Nanobody designs against a bacterial Trm112 family protein

The target, a Trm112 family protein from bacteria: MERVDPELVEILVCPKTRENVELASVEIVEKINQAISAKRIRNVDDQPVTEALQDGLIRDDGKIIYPIRDCIPVMLIGEGIPMDQLD

The starting nanobody, numbered sequentially rather than by an antibody scheme: EVQLQASGGGFVQPGGSLRLSCAASGSTDSVIPVGWFRQAPGKEREFVSAINIFGSSSSYYADSVKGRFTISRDNSKNTVYLQMNSLRAEDTATYYCAPNLAFRYYDDEDYWGQGTQVTVSS

Backbone model:
């Protein structure tokens, strides 16, 4: 599977708040990946995020993104990436 | 944390039906979605179906099982079901349920457990 199936994305919600998520834009993913490359990103578990995201699932309020790696949505609370680190 | 237990497997003739159950115990706050996976001997574990257990009942199926399998949930019992109809020999496998879709991060037998065996044979 080269890309995540949009039908799968439709059944996913934030594992913490149960708010809807959607596939992040290319611009958002590129911005996060630049910050990851600069070693400026930590996840909710306070672990460094060192691997670039293939894609991301951003919550409707824009505050958290969950990585998609190897076409697998990583819908684990601790793997969420707070978006306020990009400010 | 959460423990999921798959059950309901058995022996069935081609064209037959079985219903699998995935019962959750412990905290279900991080179970999103519940997924069914299967593994035949000598093959890689593959995705079968998933269901969102919060909000509206949204479900997703692998192409190989669409139209034959139906995933459902009973929130009052914290249980997810997989109704398997029109079973074929190629559906023979050990079936596992999991609390999320991050299956490639968990290849440990302790994570997957023993599963439930489905054997489709004449």
């Amino acid at each position: 599977m080269e890309r995540v199936d949009p039908e799968l994305v439709e059944i996913l919600v934030c594992p913490k708040t149960r708010e809807n998520v959607e596939l992040a834009s290319v611009e958002i993913v590129e911005k996060i990946n630049q910050a990851i490359s600069a070693k400026r990103i930590r996840n909710v578990d306070d672990q460094p995020v060192t691997e670039a995201l293939q894609d991301g699932l951003i919550r409707d309020d824009g505050k958290i993104i969950y990585p998609i790696r190897d076409c697998i949505p990583v819908m684990l609370i601790g793997e969420g990436i707070p978006m306020d680190q990009l400010d | 944390e959460v423990q999921l237990q798959a059950s309901g497997g058995g022996f069935v003739q081609p064209g037959g039906s079985l219903r699998l159950s995935c019962a959750a115990s412990g905290s279900t706050d991080s179970v999103i979605p519940v997924g069914w996976f299967r593994q035949a001997p000598g093959k890689e574990r593959e995705f079968v179906s998933a269901i969102n257990i919060f909000g509206s009942s949204s479900s997703y199926y692998a192409d190989s099982v669409k139209g034959r399998f139906t995933i459902s949930r009973d929130n009052s019992k914290n249980t997810v079901y997989l109704q398997m109809n029109s079973l074929r020999a190629e559906d023979t496998a050990t079936y596992y349920c999991a609390p999320n879709l991050a299956f490639r991060y968990y290849d440990d037998e302790d994570y997957w457990g023993q599963g439930t065996q489905v054997t489709v044979s004449s």

All structures were computed, and every verdict on binding is a prediction from scoring a modeled interface, not a measurement.

The first design changed the binder's CDR2 serine 58, which rested against target Ile11, to glutamate. It scored below the starting nanobody and could not be placed reliably. Repulsion from the target's acidic helix around Ile11 was a possible cause.

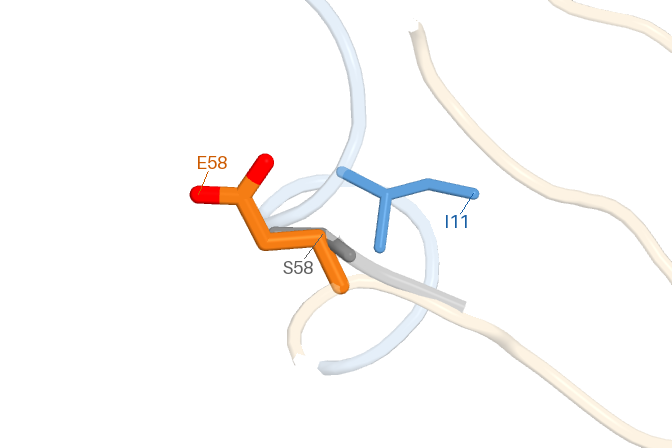
Serine 58 to glutamate, overlaid on the earlier pose beside target Ile11, with the old side chain gray, the new one orange and the target blue. These views use one predicted model apiece and draw its polar contacts as dashes; the description keeps to bonds found in a majority of the models.

The next design changed CDR1 isoleucine 32 to tryptophan, proline 33 to phenylalanine and CDR3 alanine 102 to tryptophan. The isoleucine had touched target Val13 and Pro15, the proline Ile11 and Leu12, while the alanine grazed Ile72 and Leu76. The result was inferior by the score, with no dependable pose, perhaps because three large side chains would not fit.

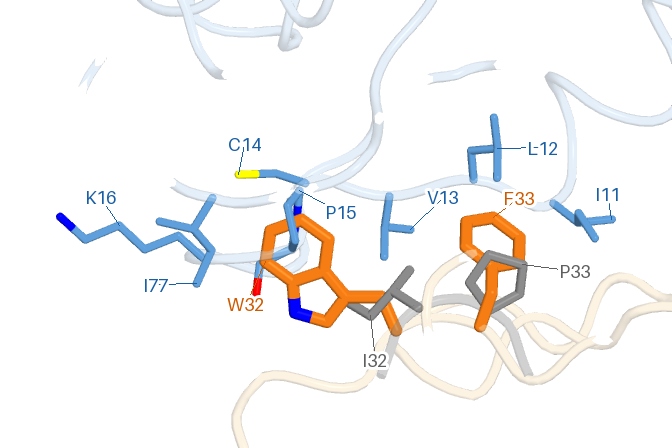
Isoleucine 32 to tryptophan and proline 33 to phenylalanine, overlaid on the earlier pose near target Ile11 through Lys16.

Asparagine 52 to glutamine in CDR2 came with leucine 101 to isoleucine and tyrosine 106 to phenylalanine in CDR3. The originals had, respectively, hydrogen-bonded to target Ile11's backbone, touched Leu8 and brushed Leu76. These swaps were predicted to destabilize the complex. Placement was uncertain, but a longer amide may have missed the backbone bond.

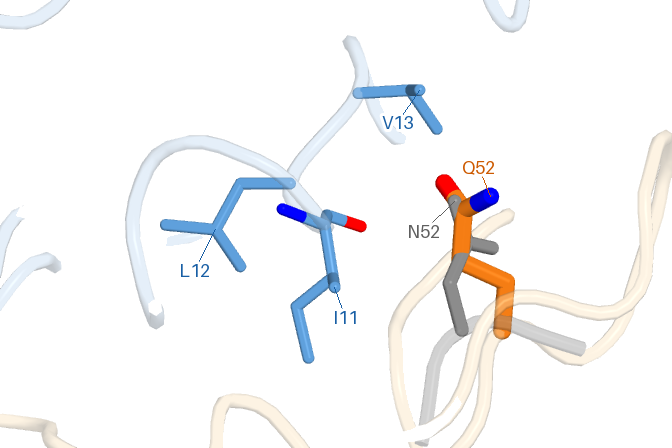
Asparagine 52 to glutamine beside target Ile11, Leu12 and Val13.

Another design revisited two of those sites, with asparagine 52 to tyrosine and tyrosine 106 to lysine, and changed CDR3 phenylalanine 103, which lay against target Ile72, to tyrosine. It scored below the start. No trustworthy pose emerged to show which swap mattered.

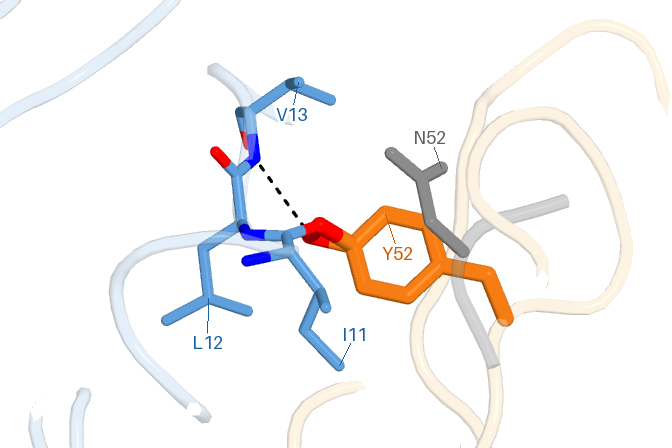
Asparagine 52 to tyrosine beside target Ile11, Leu12 and Val13.

Isoleucine 32 to valine was tried with two CDR2 swaps, phenylalanine 54 to valine and serine 59 to leucine. The phenylalanine had leaned on target Arg18, and the serine skimmed Ile11. The combination scored below the start, and its placement was too doubtful to explain why.

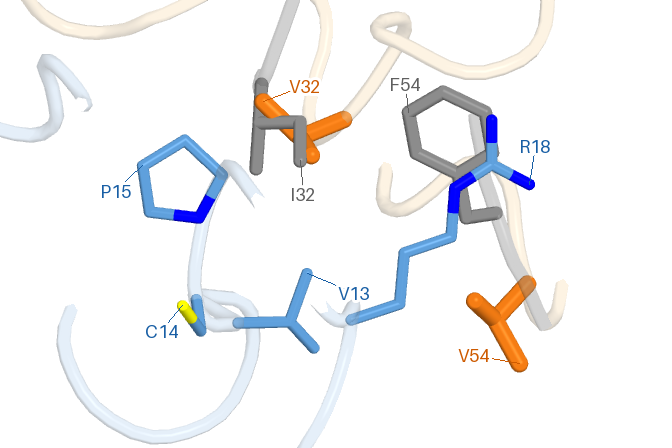
Isoleucine 32 to valine and phenylalanine 54 to valine near target Val13, Pro15 and Arg18.

Asparagine 52 to isoleucine and serine 59 to isoleucine, both beside target Ile11, were combined with phenylalanine 103 to tryptophan, beside Ile72. This design was inferior by the score. Its pose was unresolved, though an isoleucine side chain cannot supply the asparagine's hydrogen bond.

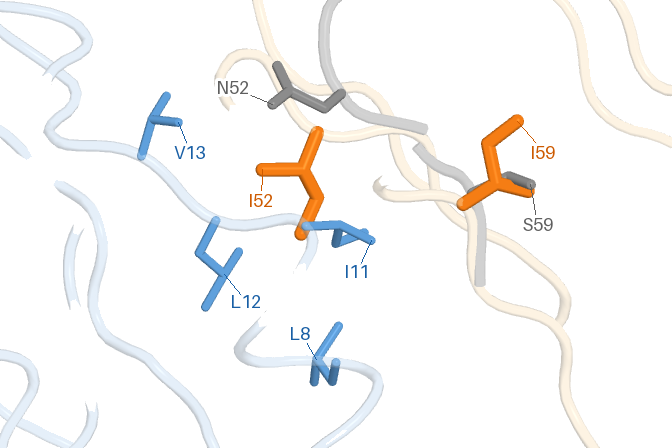
Asparagine 52 to isoleucine and serine 59 to isoleucine, overlaid on the earlier pose near target Leu8 and Ile11.

CDR3 arginine 104, which formed a salt bridge with target Asp70 and touched Ile72, was changed to phenylalanine. The swap was predicted to destabilize the complex, so the start remained the current lead. No reliable pose was found, but losing the charge pair may have contributed.

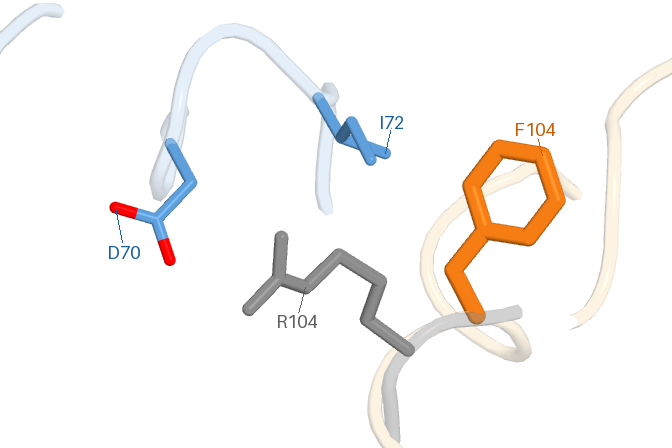
Arginine 104 to phenylalanine beside target Asp70 and Ile72.

Isoleucine 32 to valine was then tried alone, at the site facing target Val13 and Pro15. It scored far above the start and became the current lead. The valine kept both contacts and added target Met75, while binder Asp29 gained a backbone hydrogen bond to target Arg18. A side chain one carbon smaller probably let CDR1 settle closer, which suggested that its companion swaps had spoiled the earlier valine design.

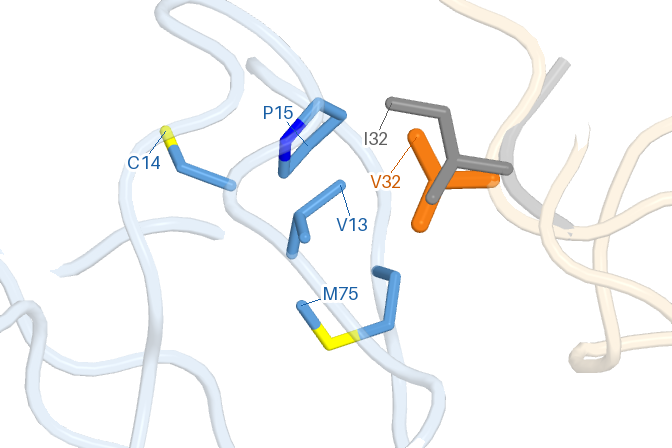
Isoleucine 32 to valine among target Val13, Pro15 and Met75.

On that background came serine 30 to aspartate, proline 33 to valine and serine 58 to arginine. CDR1 Ser30 had grazed target Pro15 and Ile77, the proline touched Ile11 and Leu12, and the other serine touched Ile11. The score was essentially unchanged, and the swaps were not kept. The aspartate met target Ile77, the valine held only Leu12, and the arginine formed a salt bridge with Glu10. Losses elsewhere, including the salt bridge from binder Asp29 to target Arg18, may have offset these gains.

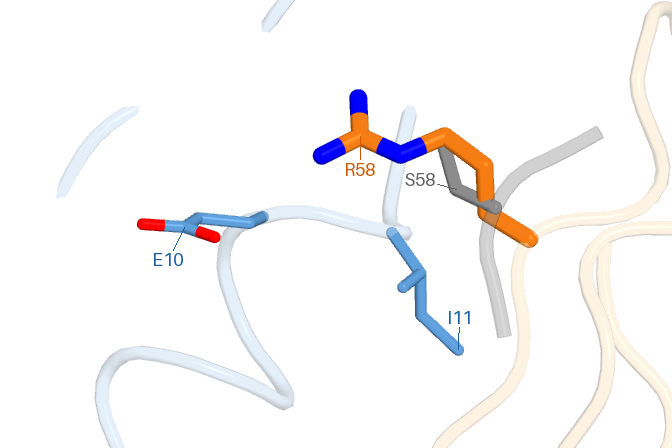
Serine 58 to arginine beside target Glu10 and Ile11.

Serine 30 to aspartate and proline 33 to valine were next joined by arginine 104 to alanine. In the current lead, that arginine's only steady contact was target Ile72. The design was superior by the score and was carried forward. The alanine still touched Ile72, binder framework Phe47 gained contacts with target Leu8 and Ile72, and binder Asn100 formed a backbone-to-backbone hydrogen bond with target Met75. Much of this had also appeared in the previous design, so the difference probably lay in trimming position 104 or leaving 58 as serine.

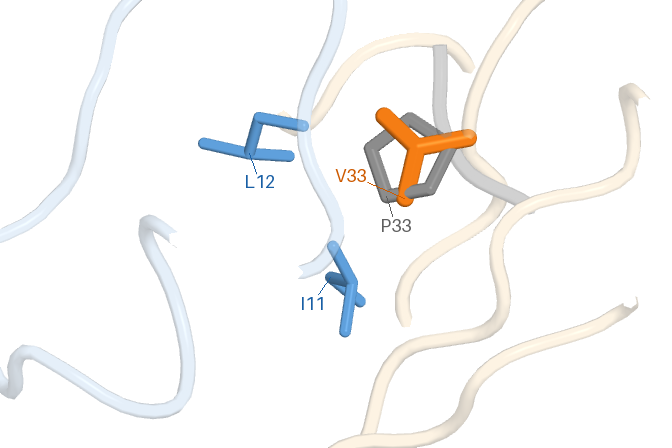
Proline 33 to valine beside target Ile11 and Leu12.

The following design changed aspartate 30 to tyrosine, asparagine 52 to methionine and serine 58 to tryptophan. The first had rested on target Ile77 and the others on Ile11. It scored far below the current lead. The tyrosine added a contact with target Lys16, but position 52 lost its hydrogen bond and binder Lys66 lost its salt bridge with target Glu7. Extra bulk apparently could not replace those polar links.

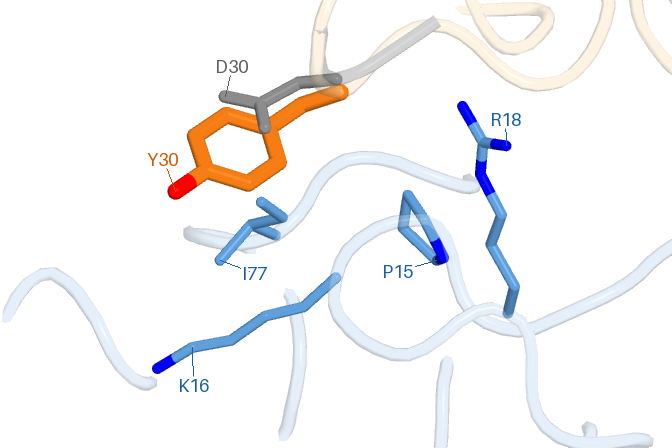
Aspartate 30 to tyrosine near target Lys16 and Ile77.

Within CDR3, asparagine 100 to serine accompanied alanine 102 to methionine and tyrosine 105 to glutamine. The asparagine had hydrogen-bonded to target Met75's backbone, the alanine touched Leu76, and the tyrosine lay against Arg69, Val74 and Glu79, hydrogen-bonding to the last. The swaps were predicted to destabilize the complex severely. The serine shifted to target Leu76, the methionine covered Val74 and Leu76, and the glutamine only grazed Asp70. Losing the Met75 bonds and the ring's packing was the likely cost.

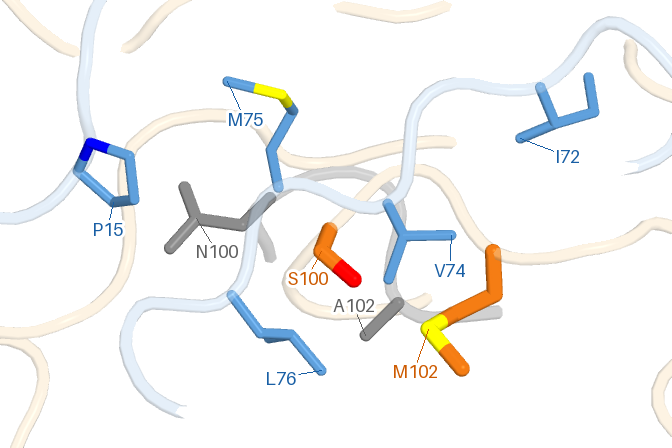
Asparagine 100 to serine and alanine 102 to methionine near target Val74, Met75 and Leu76.

Valine 32 to tryptophan came with isoleucine 51 to tryptophan and serine 58 to methionine. The valine had nestled against target Val13, Pro15 and Arg18, and both CDR2 residues bordered Ile11, the isoleucine only faintly. The result was far inferior by the score. It had no credible pose, plausibly because of crowding.

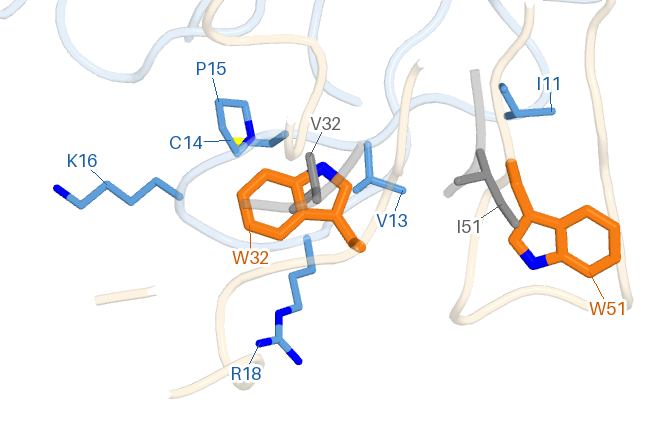
Valine 32 to tryptophan and isoleucine 51 to tryptophan near target Ile11, Val13, Pro15 and Arg18.

Valine 32 to tyrosine and asparagine 52 to tryptophan were combined with leucine 101 to tyrosine. The leucine by then touched target Ile72 and Pro73. This design scored far below the current lead and could not be positioned with confidence. Aromatic rings may have been too large for these sites.

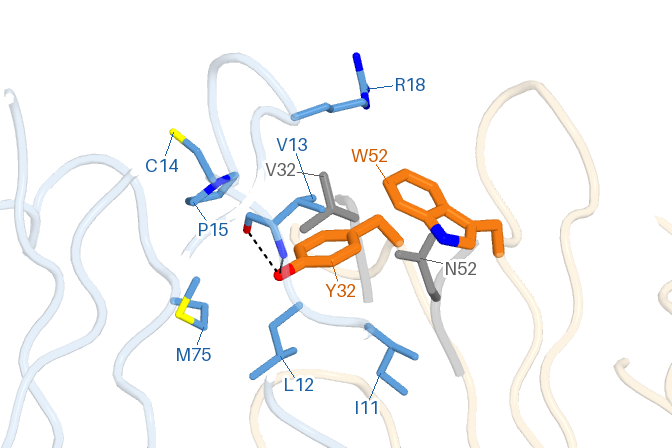
Valine 32 to tyrosine and asparagine 52 to tryptophan near target Ile11, Val13 and Pro15.

Next came phenylalanine 54 to valine, serine 58 to arginine and tyrosine 106 to lysine. The first two had touched target Arg18 and Ile11 respectively, while the tyrosine had no lasting partner. Predicted to stabilize the complex, the set became the current lead. The valine and arginine kept those contacts, the lysine brushed target Leu76, and binder Tyr105 let go of target Glu79. The contacts did not explain the gain, though added positive charge may have suited this acidic target.

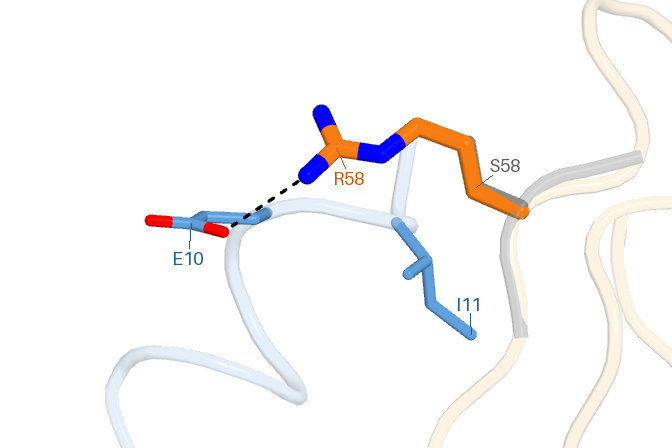
Serine 58 to arginine near target Glu10 and Ile11.

Valine 32, serine 59 and tyrosine 105 were then each changed to glycine. The valine had touched target Val13 and Pro15, the serine skimmed Ile11, and the tyrosine covered Arg69, Ile72, Pro73 and Val74 while hydrogen-bonding to Ile72's backbone. The design scored far below the current lead. The glycines made almost no contact, so lost packing and looser loops were probable causes.

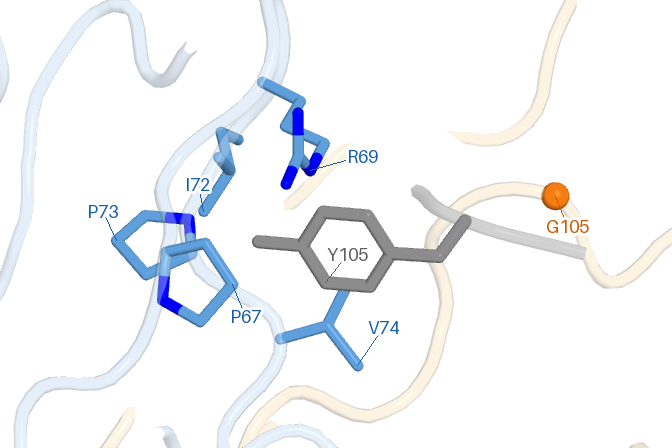
Tyrosine 105 to glycine near target Arg69, Ile72, Pro73 and Val74.

Another CDR3 design changed phenylalanine 103 to glycine, tyrosine 105 to leucine and aspartate 108 to proline. Only the tyrosine had held steady contacts, on the target patch from Arg69 to Val74. It was superior by the score and replaced the current lead. The leucine lay against target Val74, Leu76 and Glu79, and binder Tyr111 also reached Leu76. The glycine and proline stayed clear of the target but may have reshaped the loop, so no single swap could be credited.

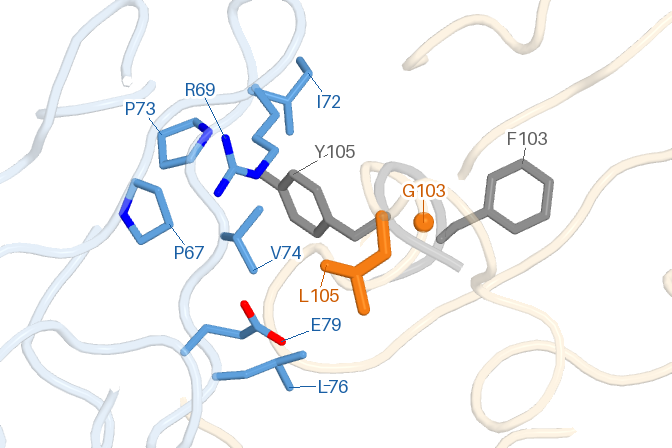
Tyrosine 105 to leucine and phenylalanine 103 to glycine near target Ile72, Val74, Leu76 and Glu79.

That design was the best overall, scoring far above the start with a confidently modeled interface: EVQLQASGGGFVQPGGSLRLSCAASGSTDDVVVVGWFRQAPGKEREFVSAINIVGSSRSYYADSVKGRFTISRDNSKNTVYLQMNSLRAEDTATYYCAPNLAGALKDPEDYWGQGTQVTVSS

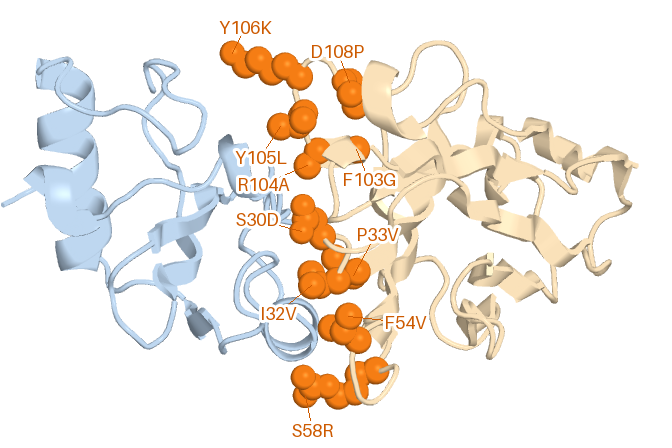
The final complex, with the target pale blue, the binder pale orange and side chains that differ from the start as orange spheres.

The predictions favored compact hydrophobic side chains supported by hydrogen bonds to the target's backbone. The clearest preference, and the only gain traced to one swap, was valine at binder position 32, against target Val13, Pro15 and Arg18. Asparagine suited positions 52 and 100, bonding to the backbones of target Ile11 and Met75. Binder Leu101, Ala102, Ala104, Leu105 and Tyr111 covered the target's hydrophobic loop from Ile72 to Leu76, and position 105 appeared to need a sizable nonpolar surface.

In the binder's framework, Phe47 and Tyr60 rested on target Leu8, and Lys66 paired with target Glu7. Positive charge was also accommodated at binder Arg58 and Lys106, the latter finally pairing with target Glu51. The predictions disfavored glutamate at 58 and phenylalanine at 104. Designs with an aromatic or glycine at 32, any tested replacement of Asn52, or glutamine or glycine at 105 also scored lower, although those swaps always came with others.